Replacements in a minibinder against 2,4-dihydroxyhept-2-ene-1,7-dioic acid aldolase

The target was 2,4-dihydroxyhept-2-ene-1,7-dioic acid aldolase from Pseudomonadota, possibly a single domain of it.

Target sequence: MPASRAVVPTAHASRYLQQLCKHWGHKFEVSFDPAQGRVKLPFGPVDLLADDVALTVTCTIEGDGDLARMQQVVADHLNRFAHREGELAFAWQPLA

Starting binder sequence: QSLEKLKEEVYEIISGYLKKKGISSKLYRRFVERKMKEGMKKVKNEYELYDLEEEIFNLIDELKKEEENQ

A model of the two together, with the target as the first chain:
Amino acid sequence: MPASRAVVPTAHASRYLQQLCKHWGHKFEVSFDPAQGRVKLPFGPVDLLADDVALTVTCTIEGDGDLARMQQVVADHLNRFAHREGELAFAWQPLA
Amino acid sequence: QSLEKLKEEVYEIISGYLKKKGISSKLYRRFVERKMKEGMKKVKNEYELYDLEEEIFNLIDELKKEEENQ
């Protein structure tokens, strides 16, 4: 299954994780706490890990989805919550 | 969390995003603010609240794109 990961530098990782999970929690299957989360998007799952220095985002395609489109949707939503800092840098790395 | 507290949190998030996007048109900014206010009055539960959040985010993006194209 195609997958990619970005380690996004930010001091606010837990805040963004929780905001994203709350935002989608009534449309999709979501589980989360302040340090980790999973959202089952139509594309496939997004996994989130938060620590004091970074938000780690893993996108996994299930089926015939477009990984680049999934990356864009996730990054755009997270950047909407990052209104107190500049654009978040998503350096997506493919996973084997 | 109470619905009213969640509404306050969403209002702050949307307001921050509107400011970050830097829409220069006063009419566009007032339209977004009116849509947000009217929507918040009608929201009865968390489903509707987060649907409204998505709707307003998309509206902000659309208006910014239209402003850049004039």
């Amino acid at each position: 299954m195609p997958a990619s990961r970005a380690v996004v530098p930010t001091a606010h990782a837990s805040r963004y994780l929780q905001q994203l999970c709350k935002h989608w929690g009534h449309k999709f299957e979501v589980s989360f706490d302040p340090a980790q989360g999973r959202v089952k998007l139509p594309f496939g799952p997004v996994d989130l890990l938060a620590d004091d220095v970074a938000l780690t985002v893993t996108c996994t395609i299930e089926g015939d989805g477009d990984l680049a489109r999934m990356q864009q949707v996730v990054a755009d939503h997270l950047n909407r919550f990052a209104h107190r800092e500049g654009e978040l840098a998503f350096a997506w790395q493919p996973l084997a | 969390q109470s619905l009213e507290k969640l509404k306050e949190e969403v209002y702050e998030i949307i307001s921050g995003y509107l400011k970050k996007k830097g829409i220069s048109s006063k009419l566009y900014r007032r339209f977004v603010e009116r849509k947000m206010k009217e929507g918040m009055k009608k929201v009865k539960n968390e489903y509707e609240l987060y649907d409204l959040e998505e709707e307003i985010f998309n509206l902000i993006d659309e208006l910014k794109k239209e402003e850049e194209n004039q």

All structures and effects described here are predictions from a structural model, unverified by experiment.

Design 1. The call for I13T with M36I was that predicted binding went up. In the binder's first helix, Ile13 had rested against the target's Gln19 and Phe81. Thr13 stayed against Phe81 and hydrogen-bonded to Gln19, plausibly because threonine offers both a methyl group and a hydroxyl. Position 36, in the second helix, had no lasting target contact with either side chain. The credit could not be divided, and both replacements entered the current lead.

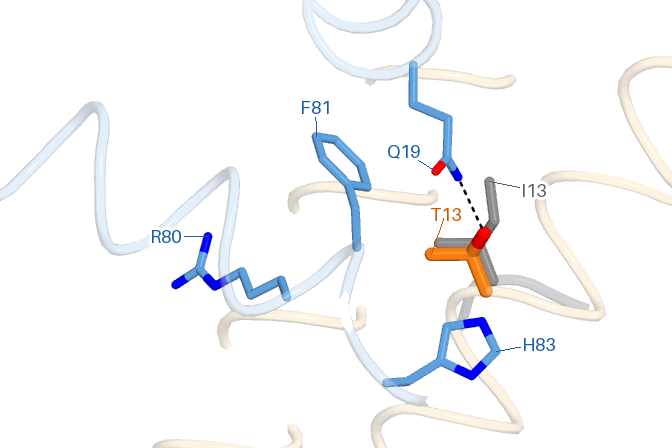
I13T, with the old side chain in gray, the new one in orange, and target residues Gln19, Arg80, Phe81 and His83 in blue. These views use one predicted model apiece and draw its polar contacts as dashes; the description keeps to bonds found in a majority of the models.

Design 2. For the binder carrying Y17W and E54N, predicted association was strongly disfavored relative to the current lead. Tyr17 had lain against the target's Arg80. Glu54, in the third helix, had hydrogen-bonded to target His23 and His77 and formed a salt bridge with Arg80. The model could not place the variant reliably. Asparagine's shorter reach and missing charge, or tryptophan's bulk, might have been responsible.

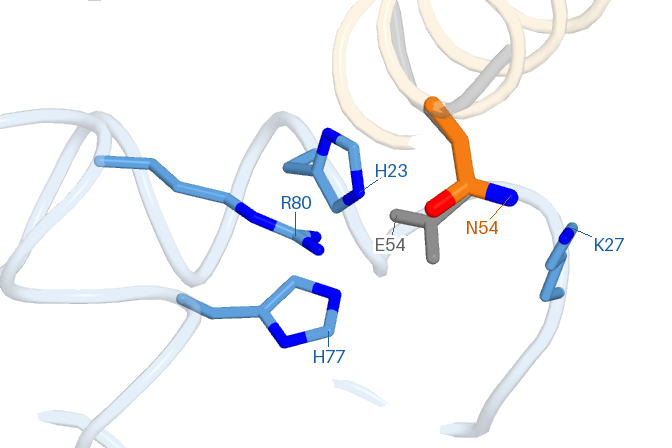
E54N, overlaid on the lead's pose, with target His23, Lys27, His77 and Arg80.

Design 3. L6Q and Y50E were made together, and predicted affinity worsened sharply. Leu6, in the first helix, had only grazed the target's Lys22, whereas Tyr50, in the third, had lain across Lys22, His23 and His26. No dependable binding arrangement emerged. Trading that broad aromatic surface for a carboxylate seemed the likelier cause, although this pair could not establish it.

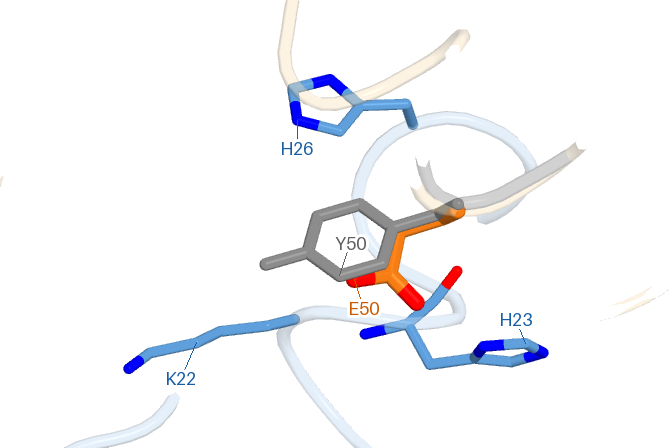
Y50E, overlaid on the lead's pose, with target Lys22, His23 and His26.

Design 4. With E46F, the call was that modelled binding went down. Glu46, early in the third helix, had touched the target's His26 and hydrogen-bonded to it. Phenylalanine has no polar group for such a bond, and its ring found no stable contact instead. The binder's Asp51 picked up a hydrogen bond to His26, but apparently did not make up the loss.

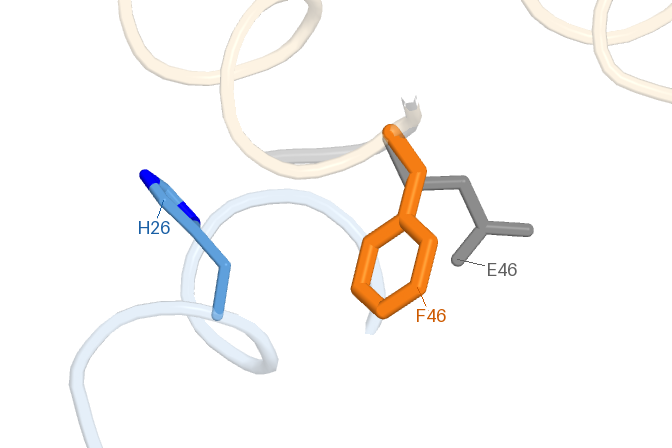
E46F beside target His26.

Design 5. For E12W with N58W, predicted association was much less favorable than for the current lead. Glu12, in the first helix, had formed a salt bridge with the target's Arg84, and Asn58, in the third, had hydrogen-bonded to Arg80. The variant had no trustworthy placement. Large rings probably made poor substitutes for oxygen-bearing partners of these arginines, though either replacement could have dominated.

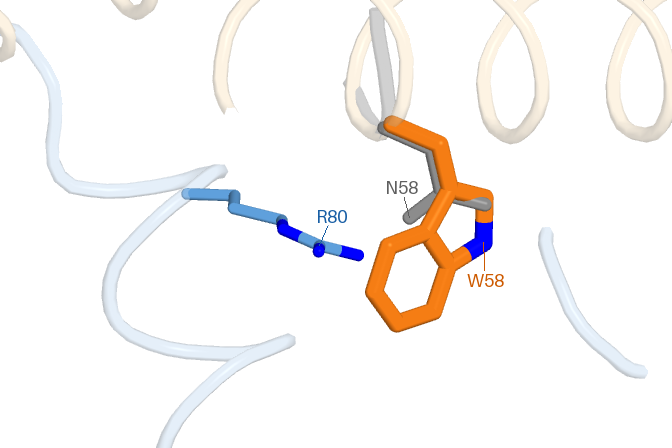
N58W, overlaid on the lead's pose, with target Arg80.

Design 6. S15T was made alone, and predicted affinity improved. Neither serine nor threonine at this first-helix position touched the target consistently, so the contacts did not explain the gain. Thr15 was carried forward in the current lead.

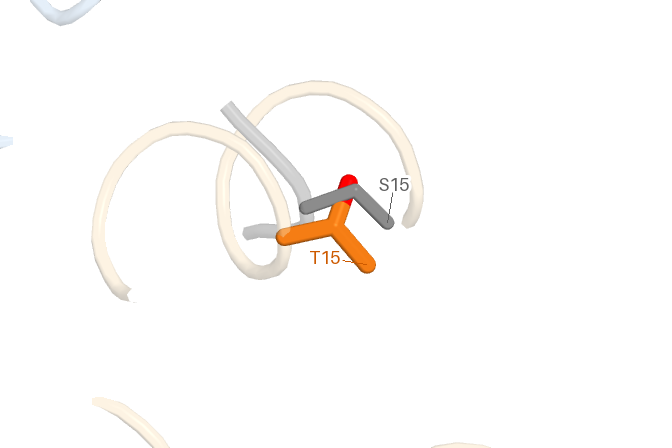
S15T, with no target residue near enough to be drawn.

Design 7. The call for K20M with F57M was a steep fall in predicted binding. Lys20, in the first helix, had hydrogen-bonded to the backbone of target Asn79 and Ala82, leaned on His83 and formed a salt bridge with Glu87. Met20, lacking the charged amine, kept only His83. In the third helix, Phe57 had nestled among target His23, Arg80 and Phe81, while Met57 reached only Arg80. The binder's Glu54 and Asn58 regained polar links to Arg80, which apparently could not offset these losses.

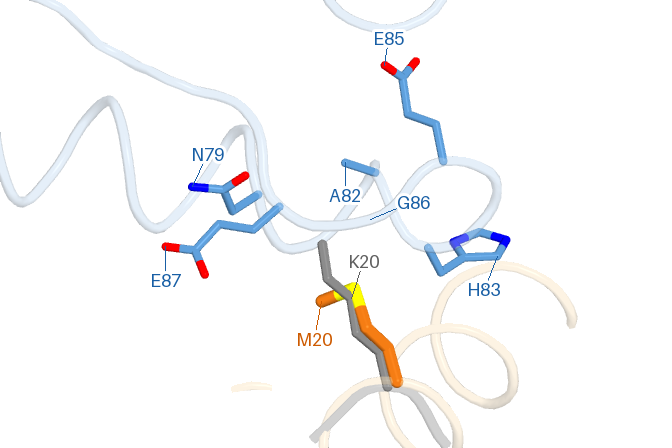
K20M with target Asn79, Ala82, His83, Glu85, Gly86 and Glu87.

Design 8. For the binder carrying Y47K, predicted association was favored over the current lead. Lys47, in the third helix, lay against the target's His26 just as tyrosine had, while the binder's Tyr50 lost its own contact with His26. A ring was apparently unnecessary at position 47, but the contacts gave no clear reason for the improvement. Lys47 joined the current lead.

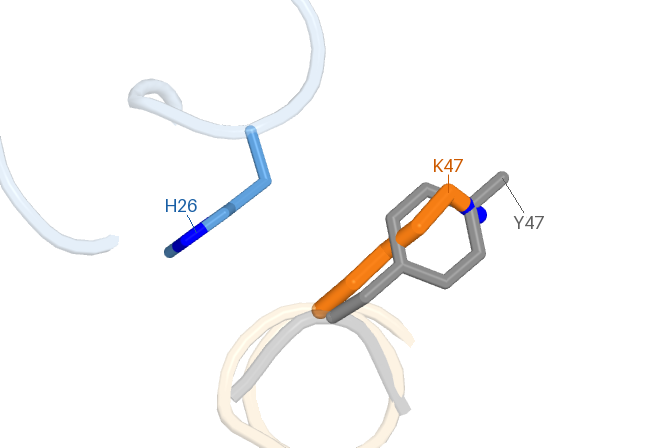
Y47K beside target His26.

Design 9. K47Y was paired with E54G, and predicted affinity worsened greatly. Lys47 had touched target His26, and Glu54 had bonded to His23 and His77. The variant could not be positioned with confidence. Since earlier leads had tolerated Tyr47, suspicion fell mainly on glycine, which has no side chain to reach the histidines and tends to destabilize helices.

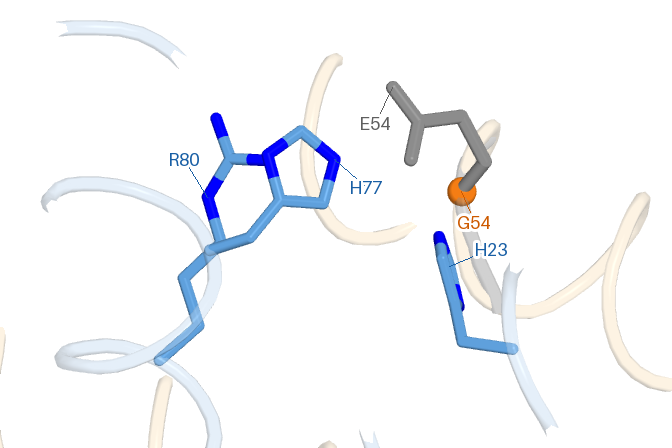
E54G, overlaid on the lead's pose, with target His23, His77 and Arg80.

Design 10. For Y50E alone, the call was that predicted binding went far down. Tyr50 had covered the target's Lys22 and His23, and with glutamate there the model found no reliable arrangement. This replacement was therefore enough to do the kind of damage seen in design 3. The site appeared to need the ring's flat surface more than an opposite charge near Lys22.

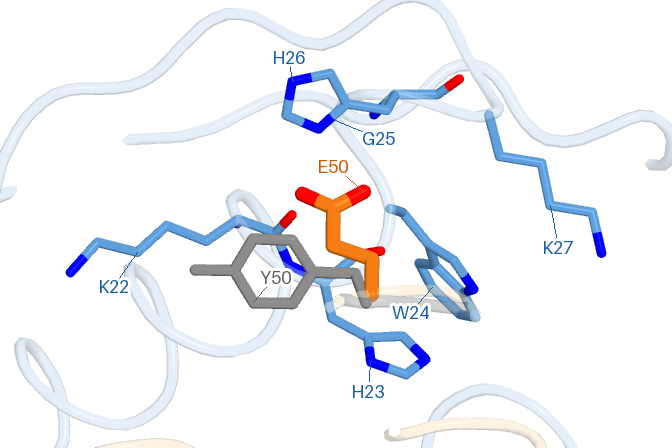
Y50E, overlaid on the lead's pose, with target Lys22, His23, Trp24, Gly25, His26 and Lys27.

Design 11. With Y17L and E53K, predicted association was heavily disfavored relative to the current lead. Tyr17 had rested on target Arg80, and Glu53, in the third helix, had touched and hydrogen-bonded to His23. No convincing complex emerged. Leucine removed a ring suited to lying against arginine, and lysine put a positive hydrogen-bond donor in place of a negative acceptor. Either could have mattered.

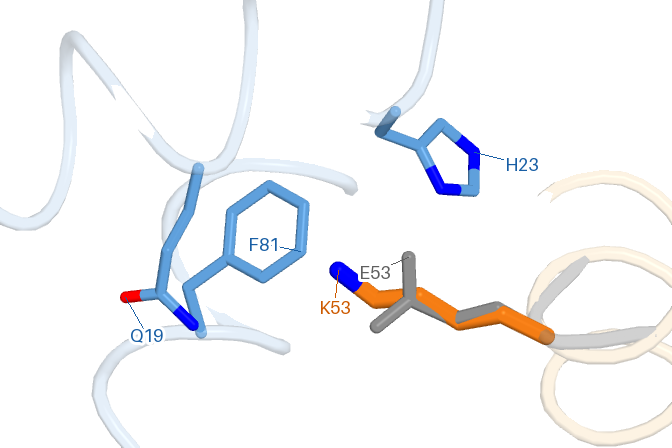
E53K, overlaid on the lead's pose, with target Gln19, His23 and Phe81.

Design 12. E53V was made alone, and predicted affinity dropped severely. The variant's placement was too uncertain to assign contacts. Valine is short, nonpolar and less suited to helices, and it could not have reproduced Glu53's hydrogen bond to target His23. Position 53 was thus sensitive in its own right.

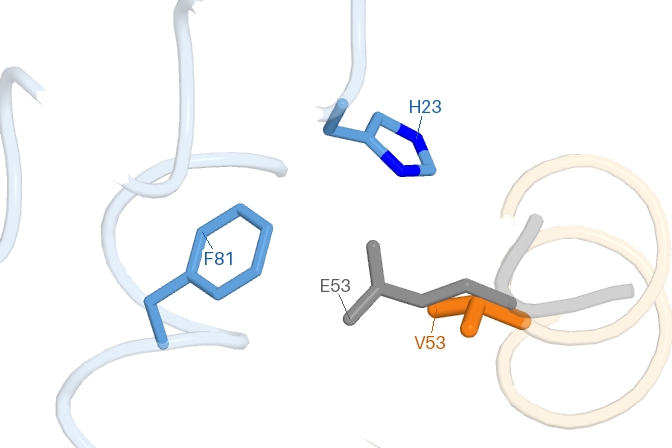
E53V with target His23 and Phe81.

Design 13. The call for E12I with Y50W was a large decline in predicted binding. Ile12 only brushed target His83 and Arg84, where glutamate had made a salt bridge to Arg84. Trp50 kept Lys22 and His23 and also reached His26. Elsewhere, the binder's Glu54 and Asn58 gained links to Arg80, but its Glu9 lost a salt bridge to Lys22, Lys20 slipped off His83, and Glu46 no longer rested against His26. The larger ring may have shifted the binder, but its effect could not be separated from the lost charge at position 12.

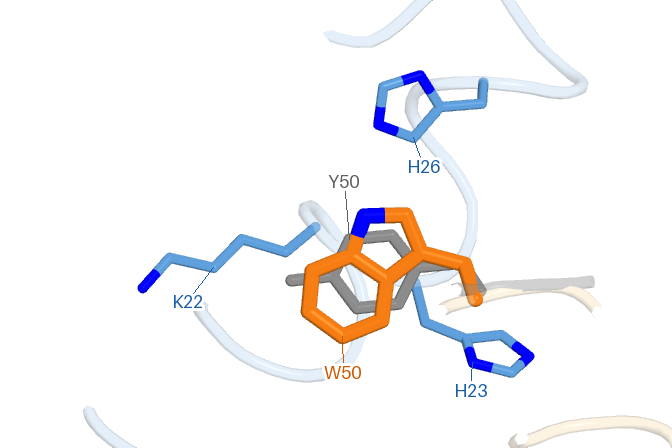
Y50W with target Lys22, His23 and His26.

Design 14. For the binder carrying E53Q and E54S, predicted association was far less favorable than for the current lead. Gln53 preserved glutamate's contact and hydrogen bond with target His23. Ser54 scarcely reached His23 and lost the bonds to it and His77. That pointed toward position 54, although removing the charge at 53 might also have contributed.

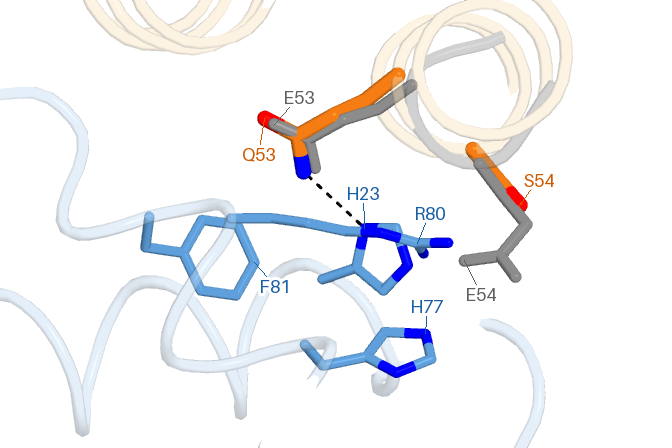
E54S and E53Q with target His23, His77, Arg80 and Phe81.

Design 15. K5E was made alone, and predicted affinity was roughly maintained. Neither side chain at this first-helix position engaged the target persistently, which probably explained why reversing the charge mattered so little. The current lead kept Lys5.

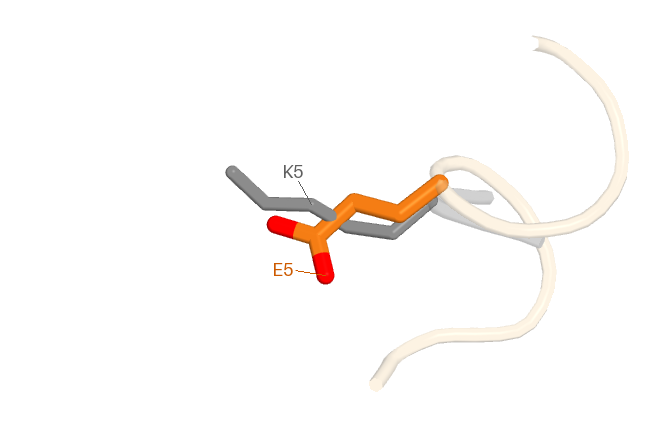
K5E, with no target residue near enough to be drawn.

Design 16. The call for K20Q with E53S was that predicted binding fell substantially. Like methionine earlier, Gln20 retained only target His83, losing Asn79, Ala82 and Glu87, so polarity alone did not seem to replace lysine's reach and charge. Ser53 hardly met His23 and no longer bonded to it. Elsewhere, the binder's Thr13 gained contact with His83, Tyr50 with His26 and Glu54 with Arg80, while Glu9 lost Lys22, Lys47 lost His26 and Phe57 lost Phe81. Neither replacement could be blamed alone.

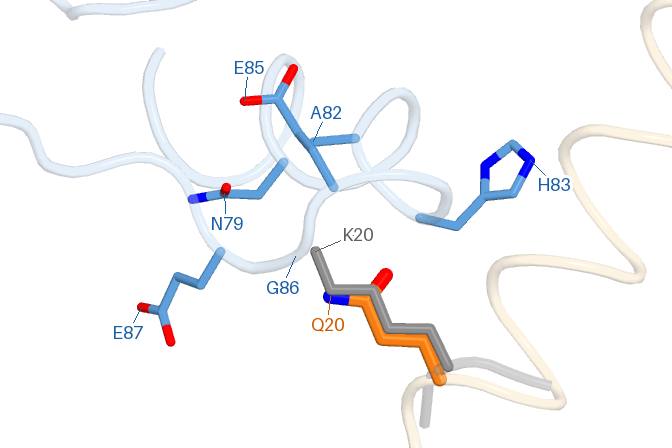
K20Q with target Asn79, Ala82, His83, Glu85, Gly86 and Glu87.

Design 17. For the binder carrying E54D, predicted association was disfavored relative to the current lead. Asp54 still touched and hydrogen-bonded to target His23 and added a salt bridge to Lys27, while the binder's Tyr50 regained His26. However, the bond to His77 disappeared. With the charge unchanged, this suggested that glutamate's extra methylene was needed to span both histidines.

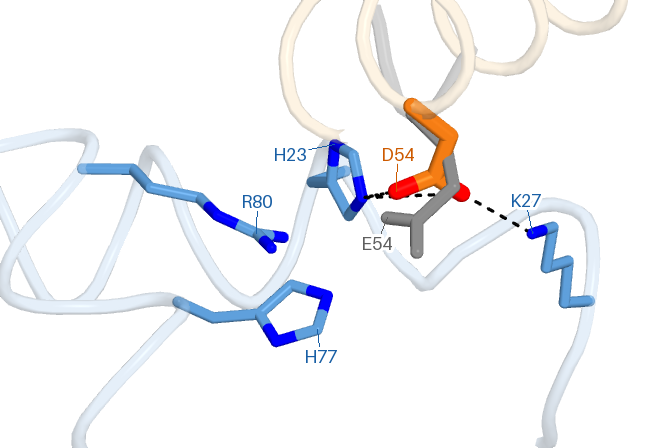
E54D with target His23, Lys27, His77 and Arg80.

The best design overall was design 8, carrying I13T, S15T, M36I and Y47K. It was predicted to bind far better than the starting design, with a confidently modelled interface.

Final binder sequence: QSLEKLKEEVYETITGYLKKKGISSKLYRRFVERKIKEGMKKVKNEKELYDLEEEIFNLIDELKKEEENQ

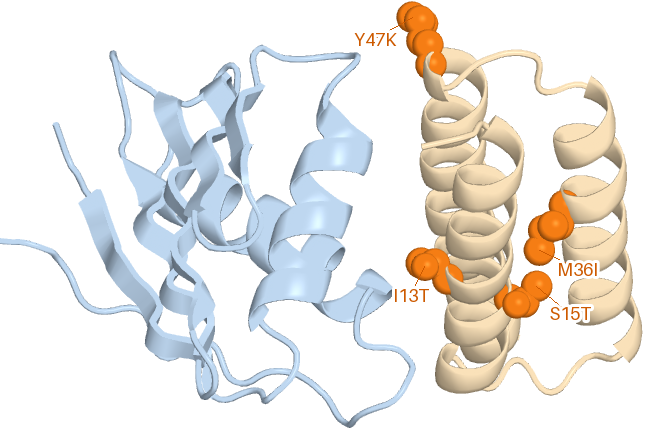
The whole final complex, with the target in pale blue, the binder in pale orange, and side chains that differ from the start as orange spheres.

The predictions favored a binder that met this histidine- and arginine-rich surface with its first and third helices. The clearest evidence, from single replacements, was in the third helix. There the model preferred glutamate at 46 for target His26, tyrosine at 50 against Lys22 and His23, glutamate at 53 for His23, and a full-length glutamate at 54 between His23 and His77. Lysine was favored over tyrosine at 47, beside His26.

Other preferences rested on paired replacements and were less certain. In the binder, these were an acid at 12 for target Arg84, threonine at 13 for Gln19 and Phe81, tyrosine at 17 on Arg80, lysine at 20 for Glu87 and the backbone of Asn79 and Ala82, and phenylalanine at 57 among His23, Arg80 and Phe81. The binder's Glu9 and Asp61 formed salt bridges with target Lys22 and Arg80, respectively, but were never varied. Thr15 was favored without steady target contact.

The predictions argued against shortening or neutralizing the acids that faced the histidines, removing Lys20's charge, or exchanging Tyr50's ring for an acid. No design that introduced tryptophan at the interface was favored, and new contacts elsewhere did not appear to compensate for losing the central ones.